# Reading a minibinder's interface with a Pseudoalteromonas antitoxin

The target is an antitoxin Xre/MbcA/ParS toxin-binding domain-containing protein from Pseudoalteromonas: MKSSGVYAFASLMGWDMATVANALGTTSATLSRCKSKSLSSQTSEHAIEVARLSMVGINYFGNIENWNAWLNTAHIQFNSRAPRLVLNSIRGRELIKNVIKQLQYGFTA

The starting design is an 84-residue minibinder: DDDLEEELFYLIRLAKKLQKTKDPRERRRLAREFRRRANDFIEDIIEDINNNPNPDPDDRDDEAFLMLVLVYLLIVIVKKLARR

Backbone model:
Amino acid sequence: MKSSGVYAFASLMGWDMATVANALGTTSATLSRCKSKSLSSQTSEHAIEVARLSMVGINYFGNIENWNAWLNTAHIQFNSRAPRLVLNSIRGRELIKNVIKQLQYGFTA
Amino acid sequence: DDDLEEELFYLIRLAKKLQKTKDPRERRRLAREFRRRANDFIEDIIEDINNNPNPDPDDRDDEAFLMLVLVYLLIVIVKKLARR
């Protein structure tokens, strides 16, 4: 996968390259070198999954601003850390999905 | 290729312009243009996927799938903006 979709995602979300690189489990230096080159399979999968998760989050929270604010706020379900910190792991993304599902059913976040 | 990438960034710019536009007539015009272009974009990507089948399941075209996810994300965003 070329990195152009990752740059499009970062632009849409208003994330700086360090933030998007951390979410994808890579570095901003790697993303910069890969403008016209293929990303690793793992980084590509992370990008797709973080984008899919963001669709779920924006749909629930109403807009990008609210999604970003939630991602950057400490929550008890995330051991009083921001959910942004767990975006680069499969378990972290599943926890985010599950917490959003609980919010949809009226459970406390 | 480069045409798909350029269109994706154009769709992003349309969504951002809609976010900043206050005139109701212009908001409706922008939302209609976005919707038309987004639908065409989705058709183009789906045709590209169908015309270039992966011989190896492990070599999927992740760029095409990411672009699809991003345009659907943009559609969600624009629908939310159109509420106001």

The site is mostly helical. Target residues G5, A8, F9, L12, I48, A51, M55 and I58 form a nonpolar surface, accompanied by polar S11, N59 and E65. The binder meets it with helices 1 and 3.

Every structure and outcome here is computed; nothing was measured. Each mutant is made from the best design so far and compared with it, and only improvements carry forward.

## 1. L66F

L66F ranks about level with the starting design. In helix 3, the binder's leucine rests against target M1, G5, A47 and I48. Phenylalanine keeps these and reaches target F9, but helix 1 loses some contacts, including a hydrogen bond to the backbone of target S11. Gain and loss may cancel, and leucine stays.

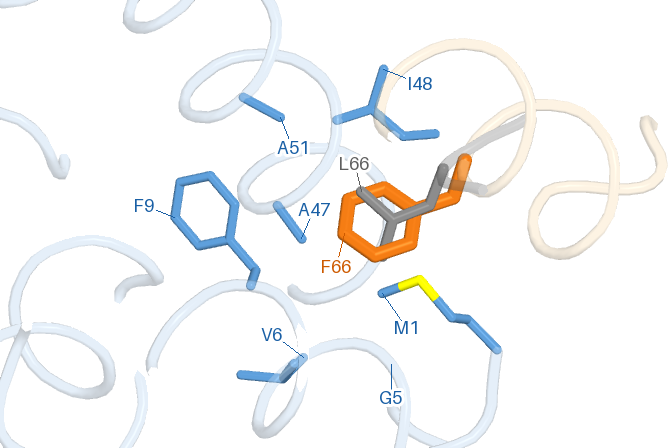
L66F, with the old side chain in gray, the new one in orange, and target residues including M1, F9 and I48 in blue. These views use one predicted model apiece and draw its polar contacts as dashes; the discussion ignores those that don't recur across predictions.

## 2. L73R

L73R comes out far behind in the prediction. The helix 3 leucine nestles among target F9, L12, S54 and M55, whereas the arginine mutant cannot be placed reliably. Burying a charge in such greasy surroundings is probably costly.

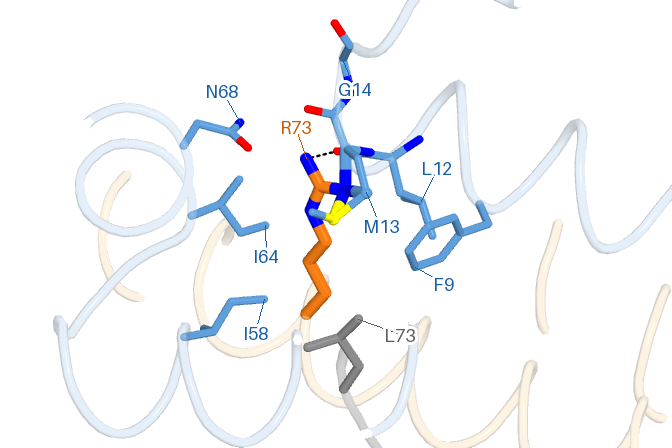
L73R with target F9, L12 and I58.

## 3. L70W

The predicted effect of L70W is strongly negative. This helix 3 leucine lies over target G5 and F9. The mutant's binding geometry is uncertain, but tryptophan's broad rings may not fit a space suited to leucine.

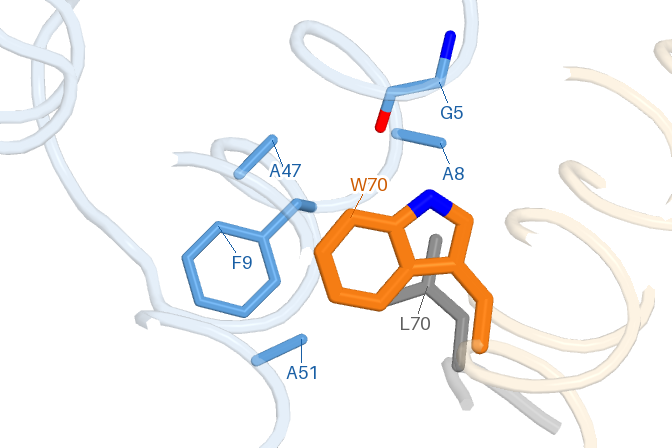
L70W beside target G5, A8 and F9.

## 4. K16L

K16L underperforms in silico. From helix 1, the lysine hydrogen-bonds to target S11, including its backbone. A leucine side chain cannot donate hydrogen bonds, a plausible reason for the decline, though no dependable complex emerges to confirm it.

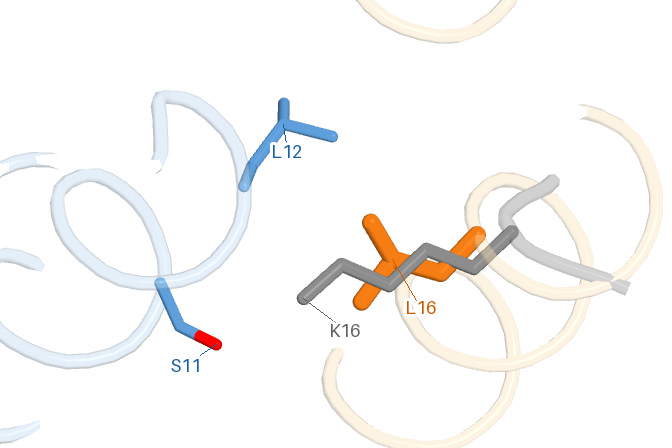
K16L near target S11 and L12.

## 5. L70F

L70F ranks far lower. With phenylalanine replacing the leucine against target G5 and F9, the binder's placement becomes unclear. As with tryptophan, a rigid aromatic side chain seems a poor match for this space, despite being hydrophobic.

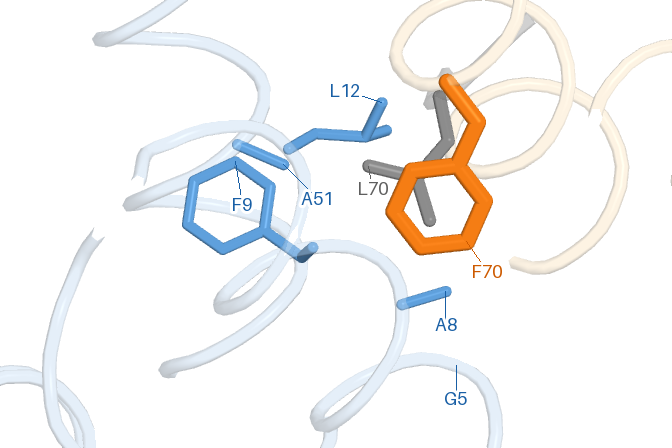
L70F with target G5, A8, F9 and L12.

## 6. E63A

E63A is predicted to weaken binding. The glutamate, early in helix 3, touches target M1. Alanine gives up both reach and negative charge, and without a trustworthy model of the complex either loss could be responsible.

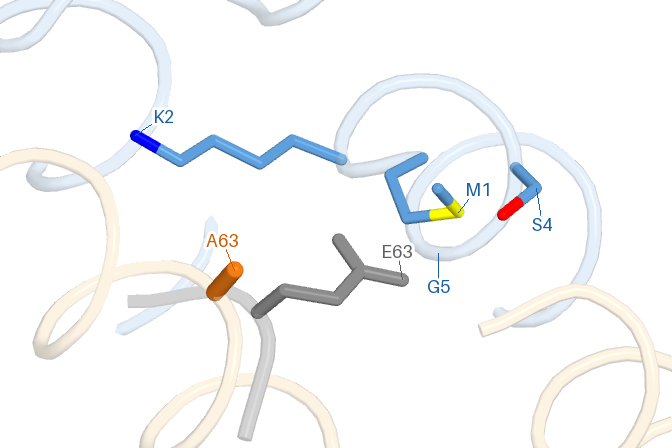
E63A near target M1 and K2.

## 7. E63Q

E63Q falls far behind in the prediction. Glutamine is about as long as the glutamate that meets target M1, yet this mutant also lacks a well-defined bound position. Both substitutions remove the charge, which suggests that it matters; why glutamine fares worse than alanine is unexplained.

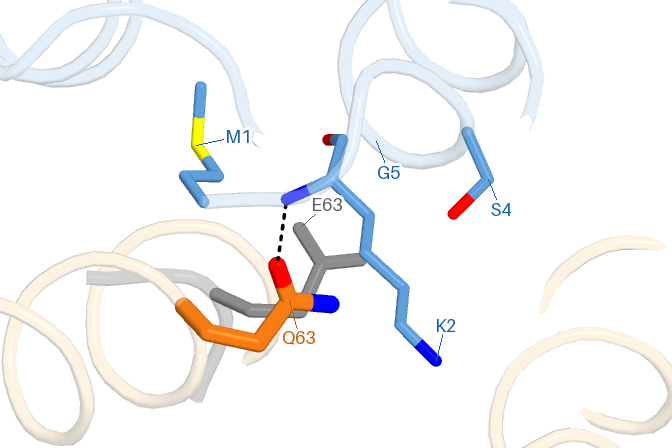
E63Q alongside target M1, K2, S4 and G5.

## 8. Q19L

With Q19L, the design ranks lower. The helix 1 glutamine only grazes target E65, and leucine's contacts cannot be assigned reliably. A polar side chain may be the better neighbor for that carboxylate, but so faint a contact is thin evidence.

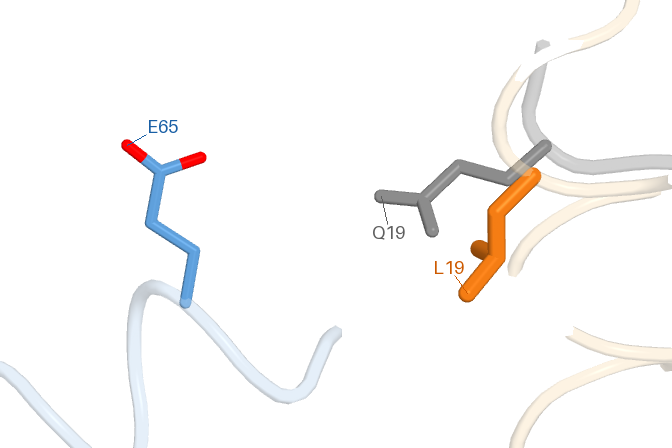
Q19L and target E65.

## 9. L73H

L73H underperforms by a wide margin in silico. Leucine's fit among target F9, L12, S54 and M55 gives way to an uncertain arrangement. Histidine is smaller than arginine and usually neutral, so together these mutants suggest that the spot disfavors polarity generally.

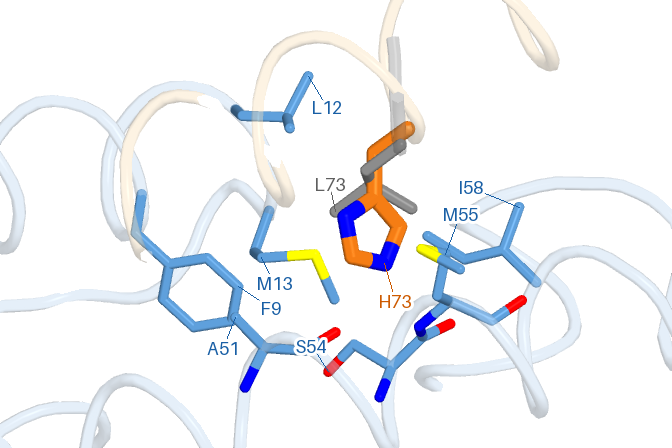
L73H among target F9, L12, S54 and M55.

## 10. I77K

I77K is predicted to weaken binding greatly. A turn farther along helix 3, isoleucine sits against target L12, I58 and I64. The mutant yields no reliable complex, perhaps because these hydrocarbon side chains offer nothing to offset lysine's charge.

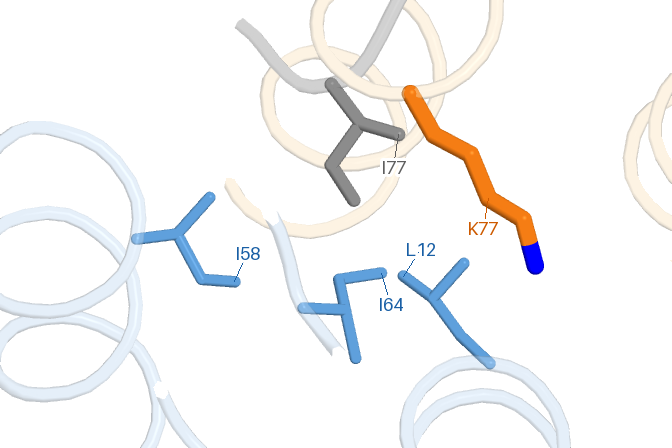
I77K with target L12, I58 and I64.

## 11. K80W

For K80W, the predicted effect is negative. Near the end of helix 3, lysine lies along target N59 and G62 and hydrogen-bonds to the backbone of that asparagine. Tryptophan's placement is unresolved; it may be too bulky and rigid to imitate this flexible, polar contact.

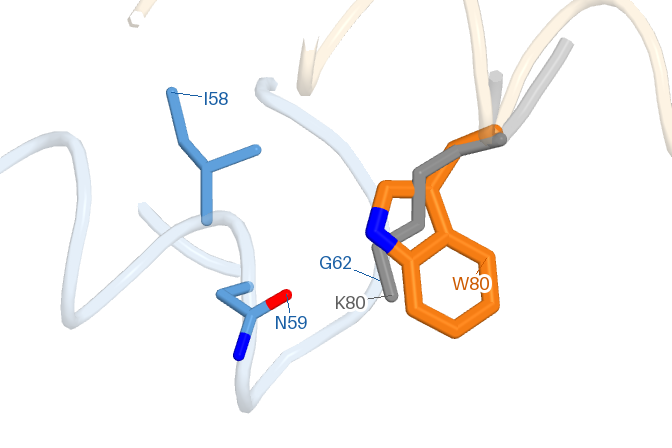
K80W beside target I58, N59 and G62.

## 12. E5M

E5M comes out far ahead in the prediction. In helix 1, glutamate touches target S4, while methionine reaches target G5 as well. Its flexible, nonpolar chain probably covers the exposed backbone at this glycine better than a carboxylate can.

Helix 3 adjusts too: binder L70 trades target G5 for A8 and L12, and binder L66 loses target A47. Some of the benefit may come from this repacking. The E5M mutant becomes the best design so far.

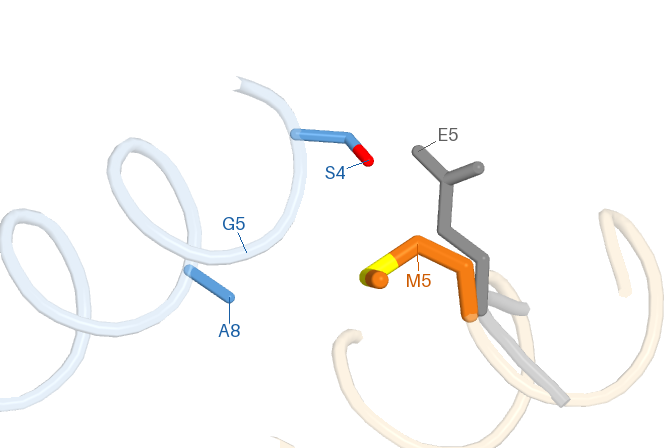
E5M with target S4, G5 and A8.

## 13. F9W

Adding F9W leaves the ranking essentially unchanged. The binder's helix 1 phenylalanine leans on target Y7 and A8, and tryptophan extends this to S11. However, binder M5 loses target G5, and binder L8 and L70 lose target A8. The larger ring appears to exchange contacts without net benefit, so phenylalanine stays.

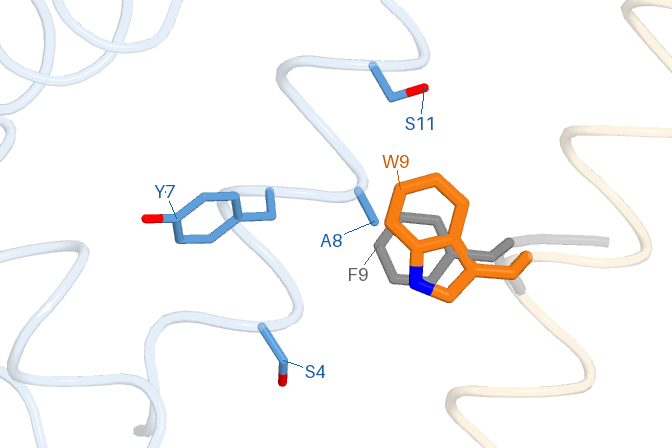
F9W alongside target Y7, A8 and S11.

## 14. L66I

L66I ranks far lower than the best design so far. Leucine here meets target M1, G5 and I48; the isoleucine mutant has no clear docking arrangement. Since the larger phenylalanine is tolerated in the starting design, shape is a likelier cause than size: isoleucine branches right next to the backbone, restricting its fit in a helix.

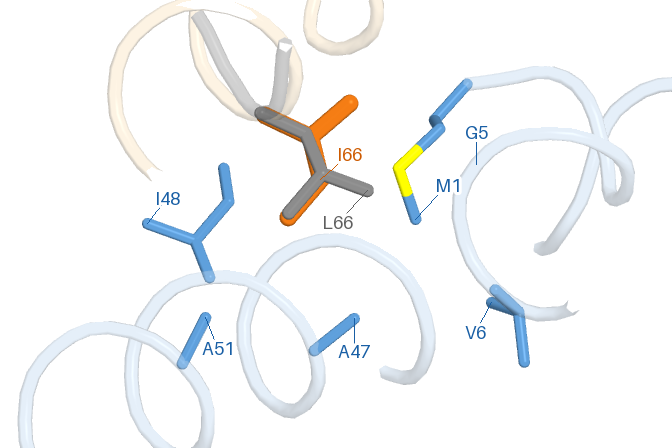
L66I among target M1, G5 and I48.

## 15. V76D

V76D has a negative predicted effect. The helix 3 valine only brushes target M55, I58 and N59, and aspartate makes no persistent contact. Binder V69 gains target M55, but binder L70, L73 and I77 lose target L12, S54 and I58, respectively. A charge at the rim may unsettle the neighboring nonpolar packing.

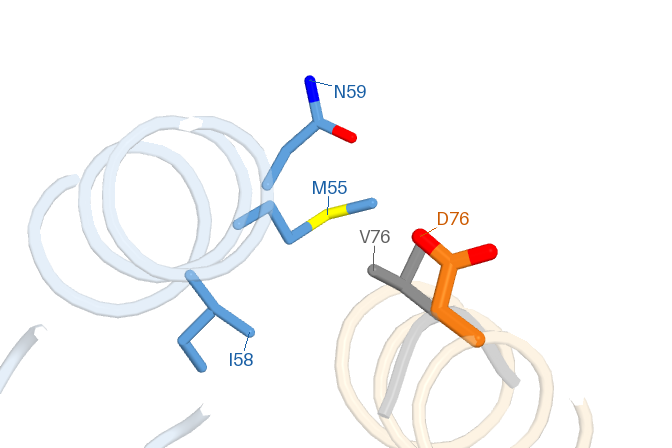
V76D near target M55, I58 and N59.

## 16. L70I

In silico, L70I underperforms. Isoleucine retains target A8 and F9 but misses L12. Binder I12, L66 and V69 also lose target L12, I48 and R52, respectively, although binder V69 gains target M55 and binder K80 hydrogen-bonds to the backbone of target G62. Taken with the aromatic mutants, this suggests that leucine's particular shape matters.

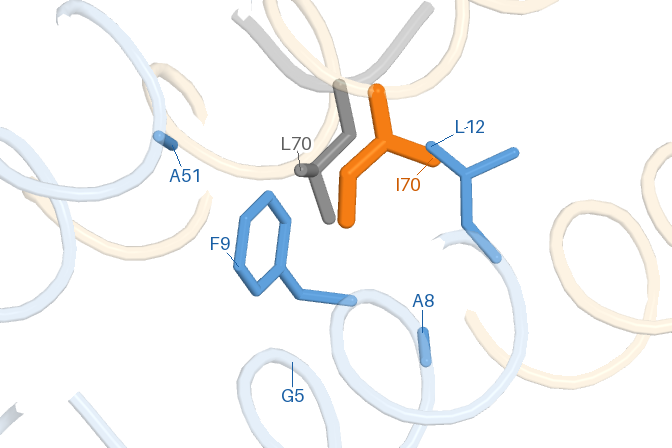
L70I with target A8, F9 and L12.

## 17. F9H

F9H is predicted to weaken binding sharply. Histidine keeps target A8 but loses Y7, while binder L8 and L70 lose target A8, and the latter also loses target L12. Given that tryptophan is tolerated, the position seems to need a larger, more hydrophobic ring than histidine's.

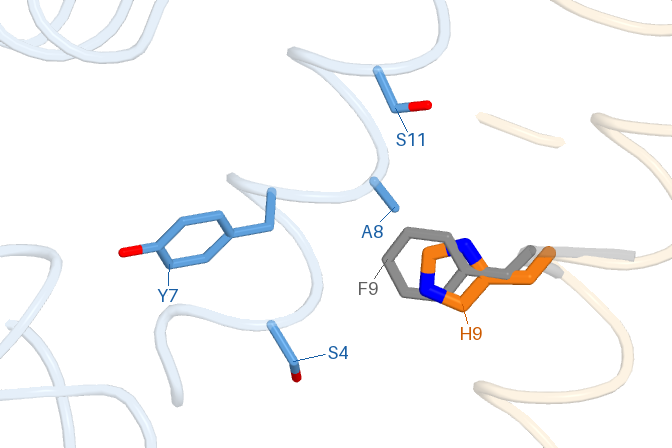
F9H beside target Y7 and A8.

## 18. F65T

F65T outperforms the best design so far in silico. Old and new side chains both touch target I48 from helix 3, and neighboring binder L66 regains target A47. The smaller threonine may let the helix settle more snugly, though the contacts change too little to be sure. F65T carries forward with E5M.

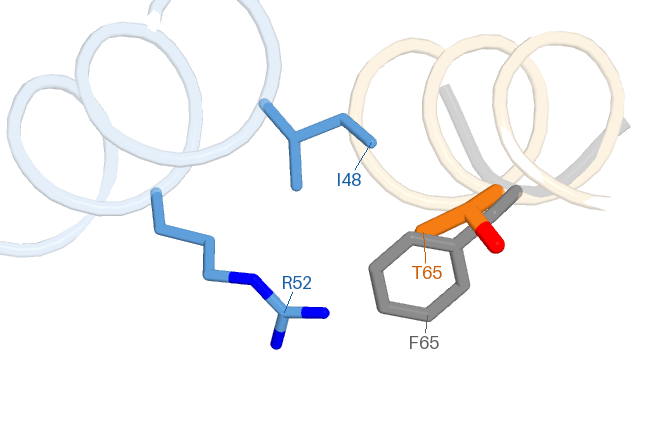
F65T near target I48 and R52.

## 19. V69Y

V69Y ends up far behind in the prediction. The helix 3 valine sits against target A51 and R52. Tyrosine keeps target R52 and reaches I48 and M55, but leaves A51. Binder D62, L66 and L73 lose target M1, A47 and S54, respectively, while binder K80 gains a hydrogen bond to the backbone of target G62. The ring may prop apart surfaces that valine allows to close.

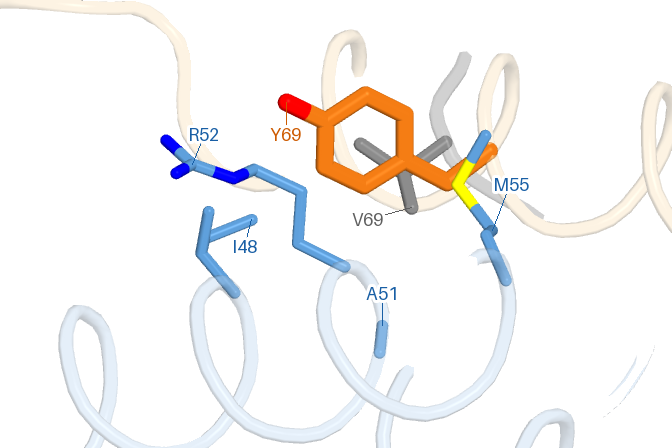
V69Y among target I48, A51, R52 and M55.

## What this target wants

The best design overall is E5M+F65T, which ranks far higher than the start and has a confidently predicted interface: DDDLMEELFYLIRLAKKLQKTKDPRERRRLAREFRRRANDFIEDIIEDINNNPNPDPDDRDDEATLMLVLVYLLIVIVKKLARR

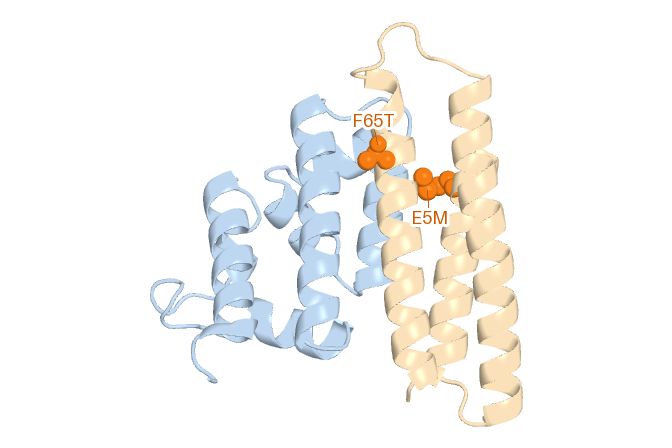
The final complex, with the target in pale blue, the binder in pale orange and the E5M+F65T side chains as orange spheres.

The predictions favor a closely fitted, nonpolar face on binder helix 3: leucine or phenylalanine at 66, compact valine at 69, leucines at 70 and 73, and isoleucine at 77. Beside this face, threonine is preferred to phenylalanine at 65. On helix 1, they favor methionine at 5, covering target S4 and G5, and a large hydrophobic ring at 9 against target Y7 and A8.

Around that core, the predictions favor keeping polar binder residues: K16 and Q19, which hydrogen-bond to target S11 and E65 in the final model, negatively charged E63 by target M1, and K80 by target G62. They disfavor the charged or polar replacements tried at 73, 76 and 77, histidine at 9, aromatic bulk at 69 and 70, and isoleucine in place of leucine at 66 and 70.